# Designing a nanobody against an exo-alpha-sialidase

The target is an exo-alpha-sialidase from a Planctomycetaceae bacterium, possibly just one domain of the protein.

Target sequence: MNGPSIAGHATQVAVAWFTRPESRDPQVRLARSQDAGEHFGQVVTIDQERPLGRPAVAVLSDGSAFVCWLRRAAGHSELCAARVVEEGRIATQWTLATVSAGRASGFPRVTADGLAAIVCWTNGNAPDSTVRAVRVSFAR

The binder is a nanobody of 116 residues, numbered sequentially along its chain.

Starting sequence: EVQLQASGGGLVQAGGSLRLSCAASRSISSSLSMGWYRQAPGKQRELVASISSSGSTLYPDSVKGRFAISRDNAENTVYLQMNSLKPEDTAVYYCNTHYPGGRQFWGQGTQVTVSS

Modelled complex:
Amino acid sequence: MNGPSIAGHATQVAVAWFTRPESRDPQVRLARSQDAGEHFGQVVTIDQERPLGRPAVAVLSDGSAFVCWLRRAAGHSELCAARVVEEGRIATQWTLATVSAGRASGFPRVTADGLAAIVCWTNGNAPDSTVRAVRVSFAR
Amino acid sequence: EVQLQASGGGLVQAGGSLRLSCAASRSISSSLSMGWYRQAPGKQRELVASISSSGSTLYPDSVKGRFAISRDNAENTVYLQMNSLKPEDTAVYYCNTHYPGGRQFWGQGTQVTVSS
Repeated sequence: MNGPSIAGHATQVAVAWFTRPESRDPQVRLARSQDAGEHFGQVVTIDQERPLGRPAVAVLSDGSAFVCWLRRAAGHSELCAARVVEEGRIATQWTLATVSAGRASGFPRVTADGLAAIVCWTNGNAPDSTVRAVRVSFAR
Repeated sequence: EVQLQASGGGLVQAGGSLRLSCAASRSISSSLSMGWYRQAPGKQRELVASISSSGSTLYPDSVKGRFAISRDNAENTVYLQMNSLKPEDTAVYYCNTHYPGGRQFWGQGTQVTVSS
């Protein structure tokens, strides 16, 4: 499951997607629109260090984009996140969690609540998989 | 390549304090963020504190008010001040840095053990 993710708040729209350019390693990319999706700005490369994909995006109340995605690590996956602000600038990035390497693991979803993002994901394999969640809040 | 060296762990009684340090082999002034993470036996690694290049900090509720992250770009070092330590804070603590384009680097951990 490596389809794109889209979210909006007012006229702000963000799309995040996973791609494998012909001559480059896999990437997670993001683009933003300020006119409700009529025009998108410059594409931002969030991760070009062999991400696994599965991006999820939310648009916070200040118009910034919160994006999360998976990348491979030794014996597990990492659930990564970044906040993208005006002009495609990545204001910060961090690792939200480690996720077990099972096929049912690491299907992140995210929603916005004002200046907070609520992220959930699966961890482990069926039948013993669990749903985990975290709230990430930003100061005004 | 950035190499990170975490230090400052040890054994401390509940209610005590420790200060962790993470020295980087190269400049951290261009990093997007520095962070501290911890992993207890049998548990997943979790974020403890993050600091952005602009100085904005992020803490989970479990440590908010007790832990403080800071960075010294001139010394290429990030710190974690841990106060009011609890047995639940026992873990291996790792530092990490993120750079544009998805590059990230992990330090080796330092053990923190809080006795009751």

The site lies mainly on strands of the target, including Ile90 to Thr95, Thr45 to Asp47, Arg71 and Glu78, with loop residues Gln48 and Glu49 alongside. The nanobody meets it with all three binding loops (CDRs) and part of its framework.

All structures and outcomes here come from computation, not from experiment. Each variant is made from the best design so far and compared with it.

## The CDR3 tip

Q: Is the Gly101Leu variant predicted to outperform the starting design at binding?

A: Yes, it is predicted to outperform it. The binder's Gly101 makes only a backbone hydrogen bond with target Gln48. Leucine keeps that bond and adds packing against target Thr45 and Gln48, probably covering nonpolar surface that glycine leaves bare. Leu101 is carried forward.

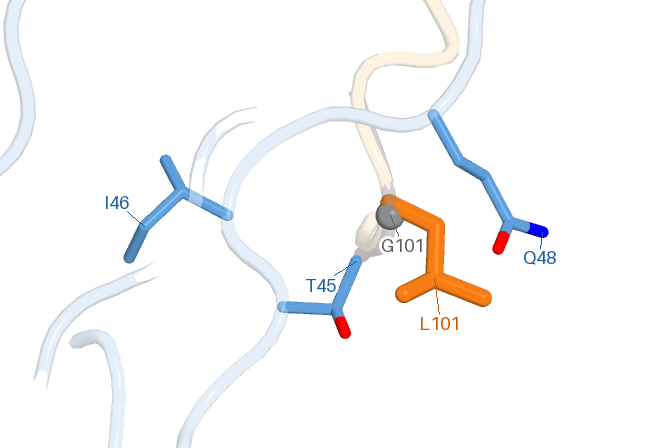
Gly101Leu near target Thr45, Ile46 and Gln48, with the old side chain gray, the new one orange and target residues blue. These views use one predicted model apiece and draw its polar contacts as dashes; only those that persist from model to model count as bonds in the text.

Q: What is the expected binding outcome of Leu101Glu?

A: Probably diminished binding. Glutamate keeps the backbone bond and the packing with target Gln48, and even adds a hydrogen bond to it, but loses target Thr45. Nonpolar contact appears to be worth more here than an extra polar bond. Leu101 stays.

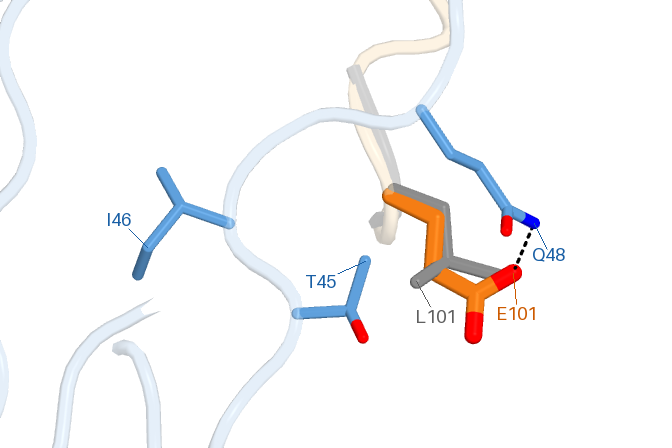
Leu101Glu beside target Thr45, Ile46 and Gln48.

## The loops across the target strands

Q: Does Ser33Asn+Ser52Arg+His98Phe disrupt the binder's predicted association with the target?

A: Yes, severely, leaving no reliable pose. The binder's Ser33 normally hydrogen-bonds to the backbone of target Gln93, while Ser52 in CDR2 grazes target Ala91 and Thr92. His98 in CDR3 rests on target Gln93 and Trp94 and bonds to Thr95. Each replacement is larger, so crowding is plausible, but none can be singled out.

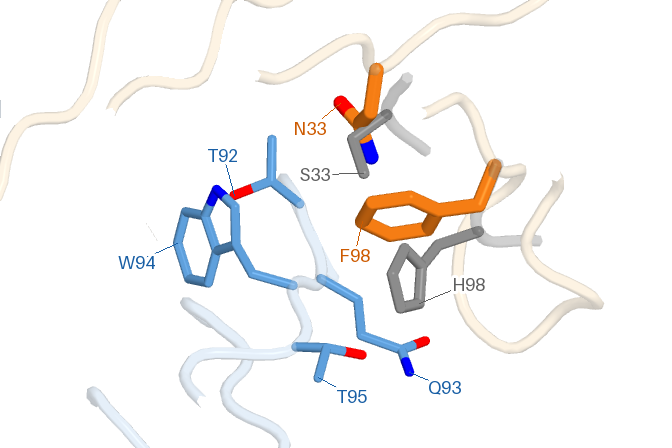
His98Phe and Ser33Asn with target Thr92, Gln93, Trp94 and Thr95.

Q: How does the Leu32Phe+Leu58His variant bind compared with the best design so far?

A: It is predicted to bind far more weakly, and its placement is uncertain. The binder's Leu32 in CDR1 normally lies against target Ile90, and Leu58 in CDR2 against target Trp94 and Val136. A bulky ring at one patch or a polar ring at the other could spoil the fit.

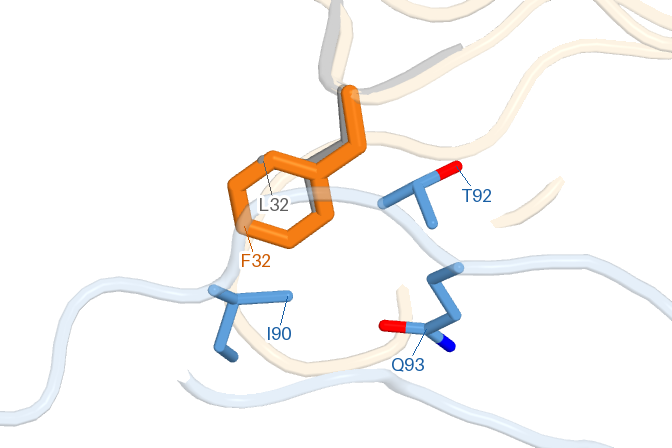
Leu32Phe near target Ile90, Thr92 and Gln93.

Q: Is Leu32Met+His98Asn+Leu101Ile expected to outperform the best design so far?

A: No, it is expected to underperform badly. The mutations alter the binder's contacts with target Ile90, Gln93 to Thr95, and Thr45 and Gln48 all at once. No dependable pose emerges, so contacts cannot explain the result.

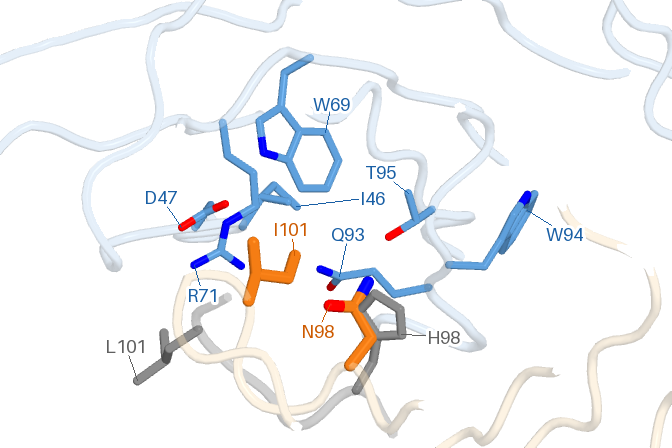
Leu101Ile and His98Asn laid onto the earlier design's pose, with target Ile46, Asp47, Trp69, Arg71 and Gln93 to Thr95.

Q: What binding outcome is expected from Ser33Asp+Ser50Glu+Leu101Val?

A: Probably greatly diminished binding, with no trustworthy pose. The binder's Ser50 in CDR2 only brushes target Thr92 and Trp94. Acids there and at position 33 may be costly to bury, and the shorter valine may not reach target Thr45. These possibilities cannot be separated.

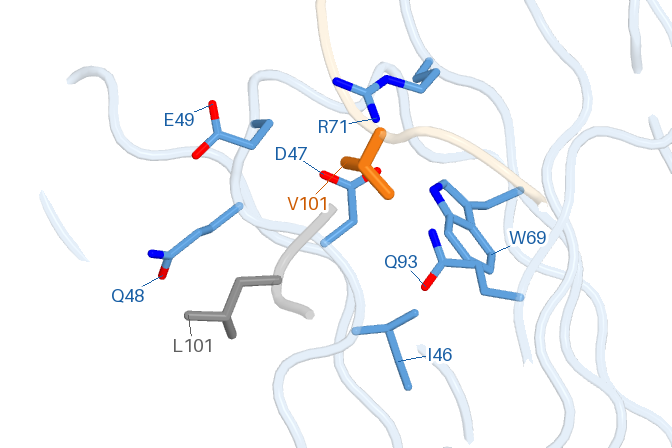
Leu101Val laid onto the earlier design's pose, with target Ile46 to Glu49, Trp69, Arg71 and Gln93.

Q: Does Ser33His disrupt the modelled association?

A: Yes, the modelled association is badly disrupted, and the binder cannot be placed reliably. Here a single mutation is responsible. Serine's small hydroxyl reaches the backbone of target Gln93, and a histidine ring probably cannot fit so close to the strand.

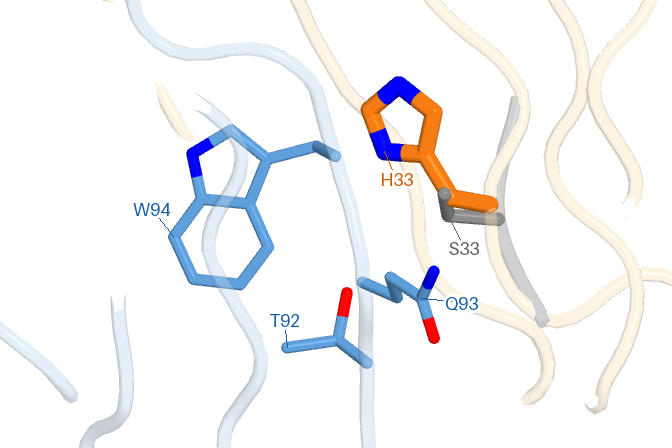
Ser33His beside target Thr92, Gln93 and Trp94.

Q: How does Leu32Met+Ser50Leu+Leu101Tyr bind relative to the best design so far?

A: It is predicted to bind much more weakly, without a credible pose. The binder's side chains facing target Ile90, Trp94 and Thr45 change together. Tyrosine might be too large for the spot Leu101 occupies, but the cause is unresolved.

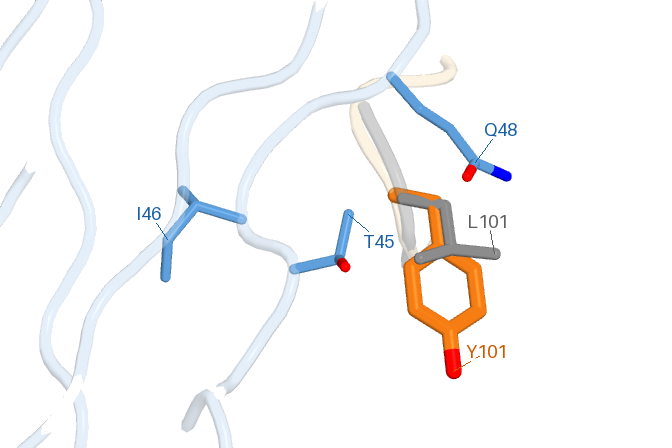
Leu101Tyr near target Thr45, Ile46 and Gln48.

Q: Does Leu32Ser+Leu101Met outperform the best design so far in predicted binding?

A: No, it is predicted to underperform. The binder's Ser32 gives up the packing on target Ile90 and merely skims Gln93. Met101 keeps leucine's contacts and adds backbone bonds to target Ile46 and Gln93. However, binder Gly102 loses its bond to target Ile46, and binder Trp106 its bond to target Glu78. Uncovering Ile90 may contribute, though neither mutation is tested alone.

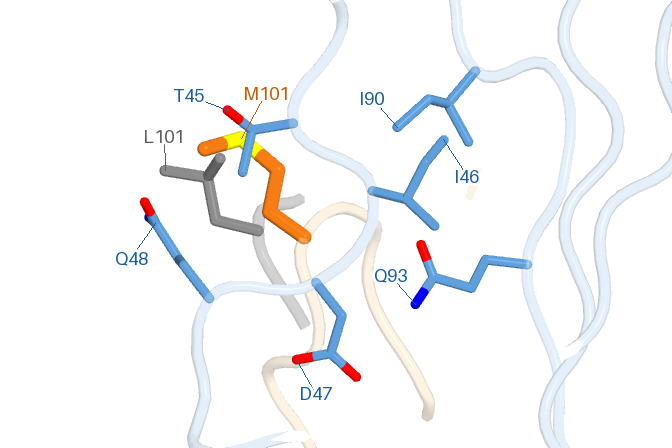
Leu101Met with target Thr45 to Gln48, Ile90 and Gln93.

Q: What is the expected effect of Leu32Ser+His98Gln on binding?

A: Probably much weaker binding, and no reliable pose is found. Serine removes the binder's nonpolar partner for target Ile90, while glutamine replaces the ring lying against target Gln93 and Trp94. Either or both could matter.

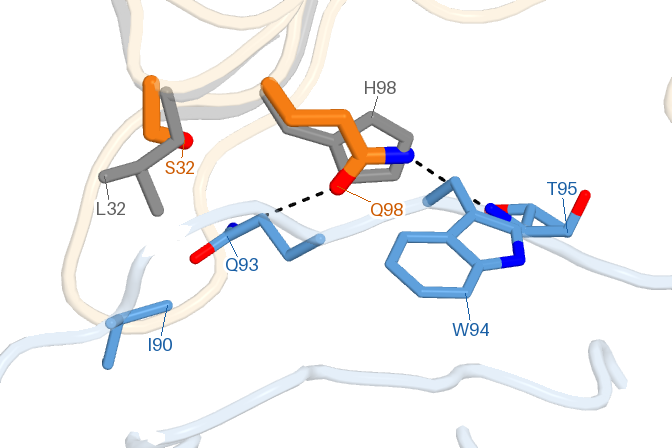
His98Gln and Leu32Ser with target Ile90, Gln93, Trp94 and Thr95.

Q: Does Ser50Leu+His98Val disrupt the predicted association?

A: No, association is predicted to be promoted. The binder's Leu50 settles against target Trp94, which serine hardly reached. Val98 keeps contact with target Gln93 but gives up Trp94 and the Thr95 hydrogen bond. Binder Gln44 gains packing on target Thr98 and binder Leu58 on target Phe138, while binder Trp106 loses its bond to target Glu78.

Better nonpolar coverage plausibly outweighs the lost bonds, although the credit belongs to the pair. Ser50Leu also appeared in a poor variant earlier, so its company matters. Both mutations are carried forward.

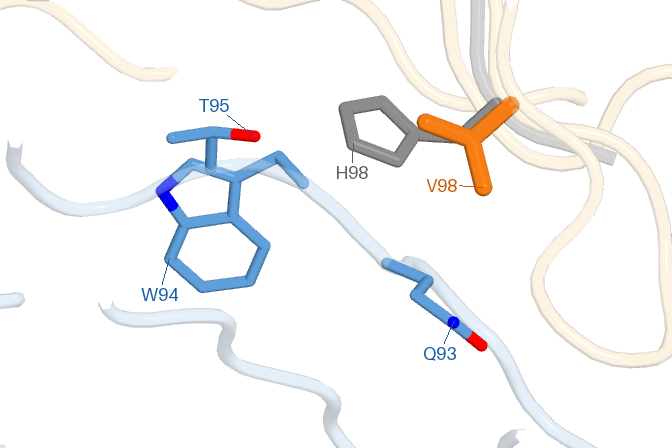
His98Val beside target Gln93, Trp94 and Thr95.

## CDR3 beside target Glu49

Q: How does Arg103Lys bind compared with the best design so far?

A: It is predicted to bind about as well. Lysine lies against target Glu49 just as arginine does. Both are long and positively charged, which may suit this acidic neighbor. With no gain, the binder keeps Arg103.

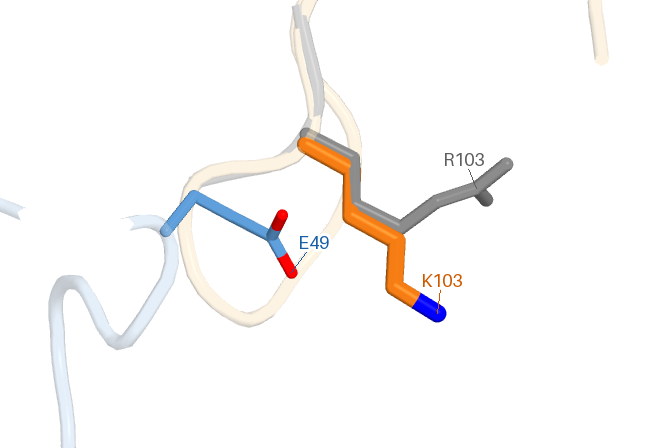
Arg103Lys next to target Glu49.

Q: Is Arg103His predicted to outperform the best design so far?

A: No, it is predicted to underperform by a wide margin. The binder's His103 finds no lasting contact with the target, and the pose shifts. Shorter and mostly uncharged, histidine probably cannot engage target Glu49 as arginine and lysine do.

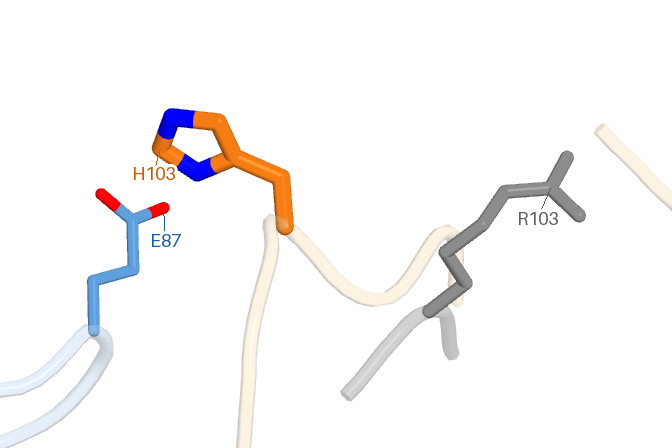
Arg103His with target Glu87, the old binder laid onto the new pose.

## The central strand and its flanks

Q: What is the expected binding outcome of Leu32Ile+Leu50Val+Val98Thr?

A: Probably improved binding. The binder's Leu32 by now touches target Ile90 and Gln93, and isoleucine adds Thr92. Val50 retains the packing on target Trp94, and binder Thr98 that on target Gln93. In the framework, binder Arg45 gains a backbone hydrogen bond to target Thr98. These compact, beta-branched side chains may sit more snugly on the strand, though their separate shares are unknown. All three are carried forward.

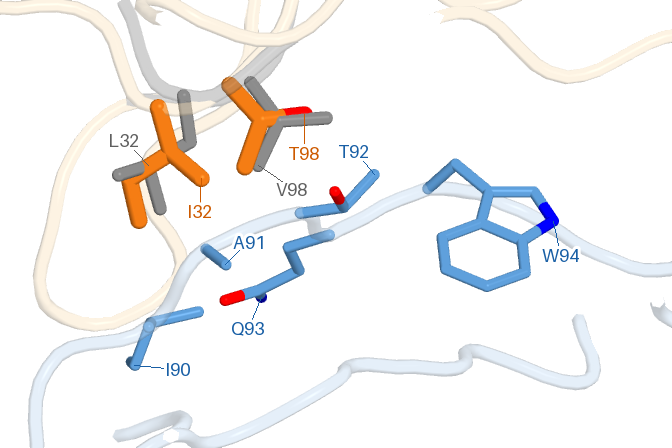
Leu32Ile and Val98Thr with target Ile90 to Trp94.

Q: Does Ser33Asp+Leu101Gly+Gln104Ser disrupt the computed association?

A: Yes, the computed association is strongly disrupted, and the binder adopts a different pose. Its Asp33 bonds to target Thr95 instead of Gln93. Gly101 leaves target Thr45 and Gln48 for a backbone bond to target Arg50. Gln104 in CDR3 had rested on target Arg71, whereas serine only grazes target His76 and Glu78. The new bonds apparently do not replace the lost anchors.

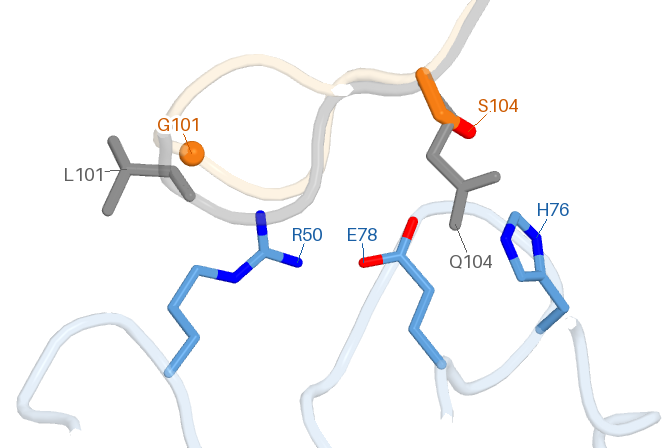
Leu101Gly and Gln104Ser with target Arg50, His76 and Glu78, the old binder laid onto the new pose.

Q: How does Ser33His bind when made in the present best design so far?

A: It is predicted to bind far more weakly, again with no reliable pose. The changes at binder positions 32, 50 and 98 do not rescue it. This supports the idea that the backbone of target Gln93 needs a small partner.

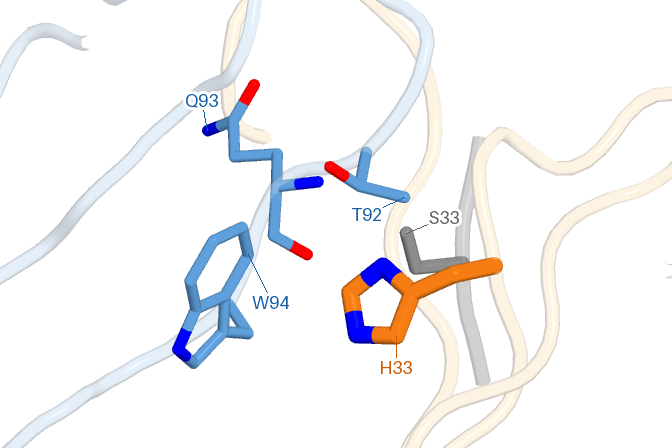
Ser33His near target Thr92, Gln93 and Trp94.

Q: Is Ser52Pro+Ser56Asp+Leu101Ile expected to outperform the best design so far?

A: No, it is expected to fall far short. In the binder's CDR2, Pro52 presses on target Thr92, and Asp56 reaches target Ala139 where serine had no stable contact. Binder Gln104 also gains a bond to target Thr95. Ile101 still touches target Gln48 but loses Thr45 and the backbone bond to Gln48. That loss may outweigh the gains, though the CDR2 mutations could also be responsible.

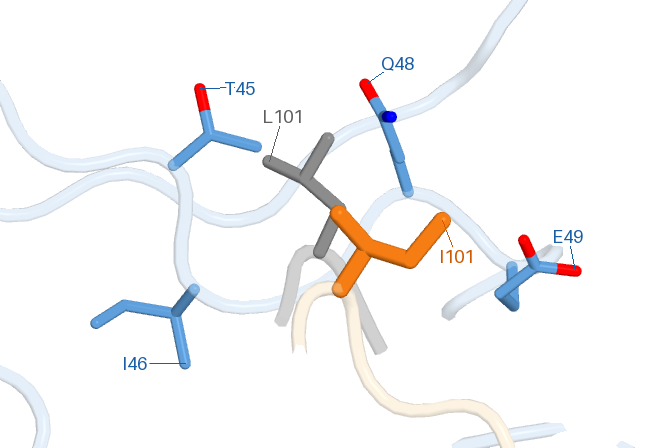
Leu101Ile with target Thr45, Ile46, Gln48 and Glu49.

## The whole interface

The best design overall carries Leu32Ile+Ser50Val+His98Thr+Gly101Leu. It is predicted to bind far better than the start, with a confidently modelled interface.

Final sequence: EVQLQASGGGLVQAGGSLRLSCAASRSISSSISMGWYRQAPGKQRELVAVISSSGSTLYPDSVKGRFAISRDNAENTVYLQMNSLKPEDTAVYYCNTTYPLGRQFWGQGTQVTVSS

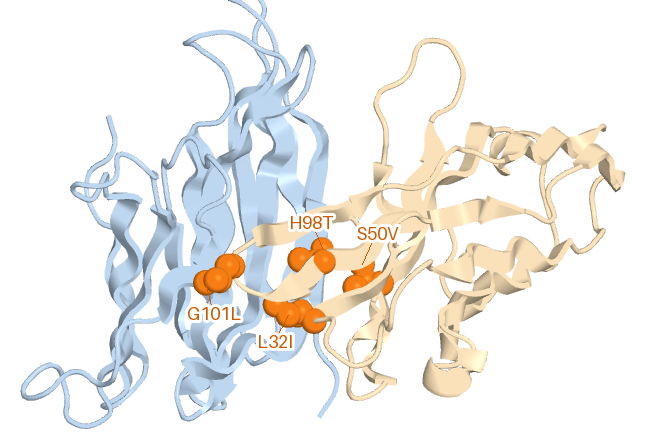
The final complex, with the target pale blue, the binder pale orange and side chains that differ from the start as orange spheres.

Along the target's central strand, the predictions favor compact side chains. Binder Ile32 covers target Ile90, Thr92 and Gln93, while binder Ser33 bonds to the Gln93 backbone and binder Thr98 rests against the same residue. Target Trp94 takes aliphatic partners in binder Leu47, Val50 and Leu58, the last also reaching target Val136 and Phe138.

In CDR3, the predictions favor leucine at 101, covering target Thr45 and Gln48, and a long, positive side chain at 103 beside target Glu49. The backbones of binder Leu101 and Gly102 pair with target Gln48 and Ile46, and binder Gln104 lies against target Arg71.

The framework contributes too, though these positions are never varied. Binder Tyr37 bonds to the backbone of target Thr95, binder Gln44 contacts target Thr98, and binder Arg45 forms a salt bridge with target Glu78.

The predictions argue most clearly against histidine at binder position 33 or 103, and against glutamate or glycine in place of Leu101. Serine at 32 and acids at 33 or 50 also look unfavorable, but appear only in combinations. Overall, the models favor close nonpolar packing that preserves the hydrogen bonds to the target's backbone.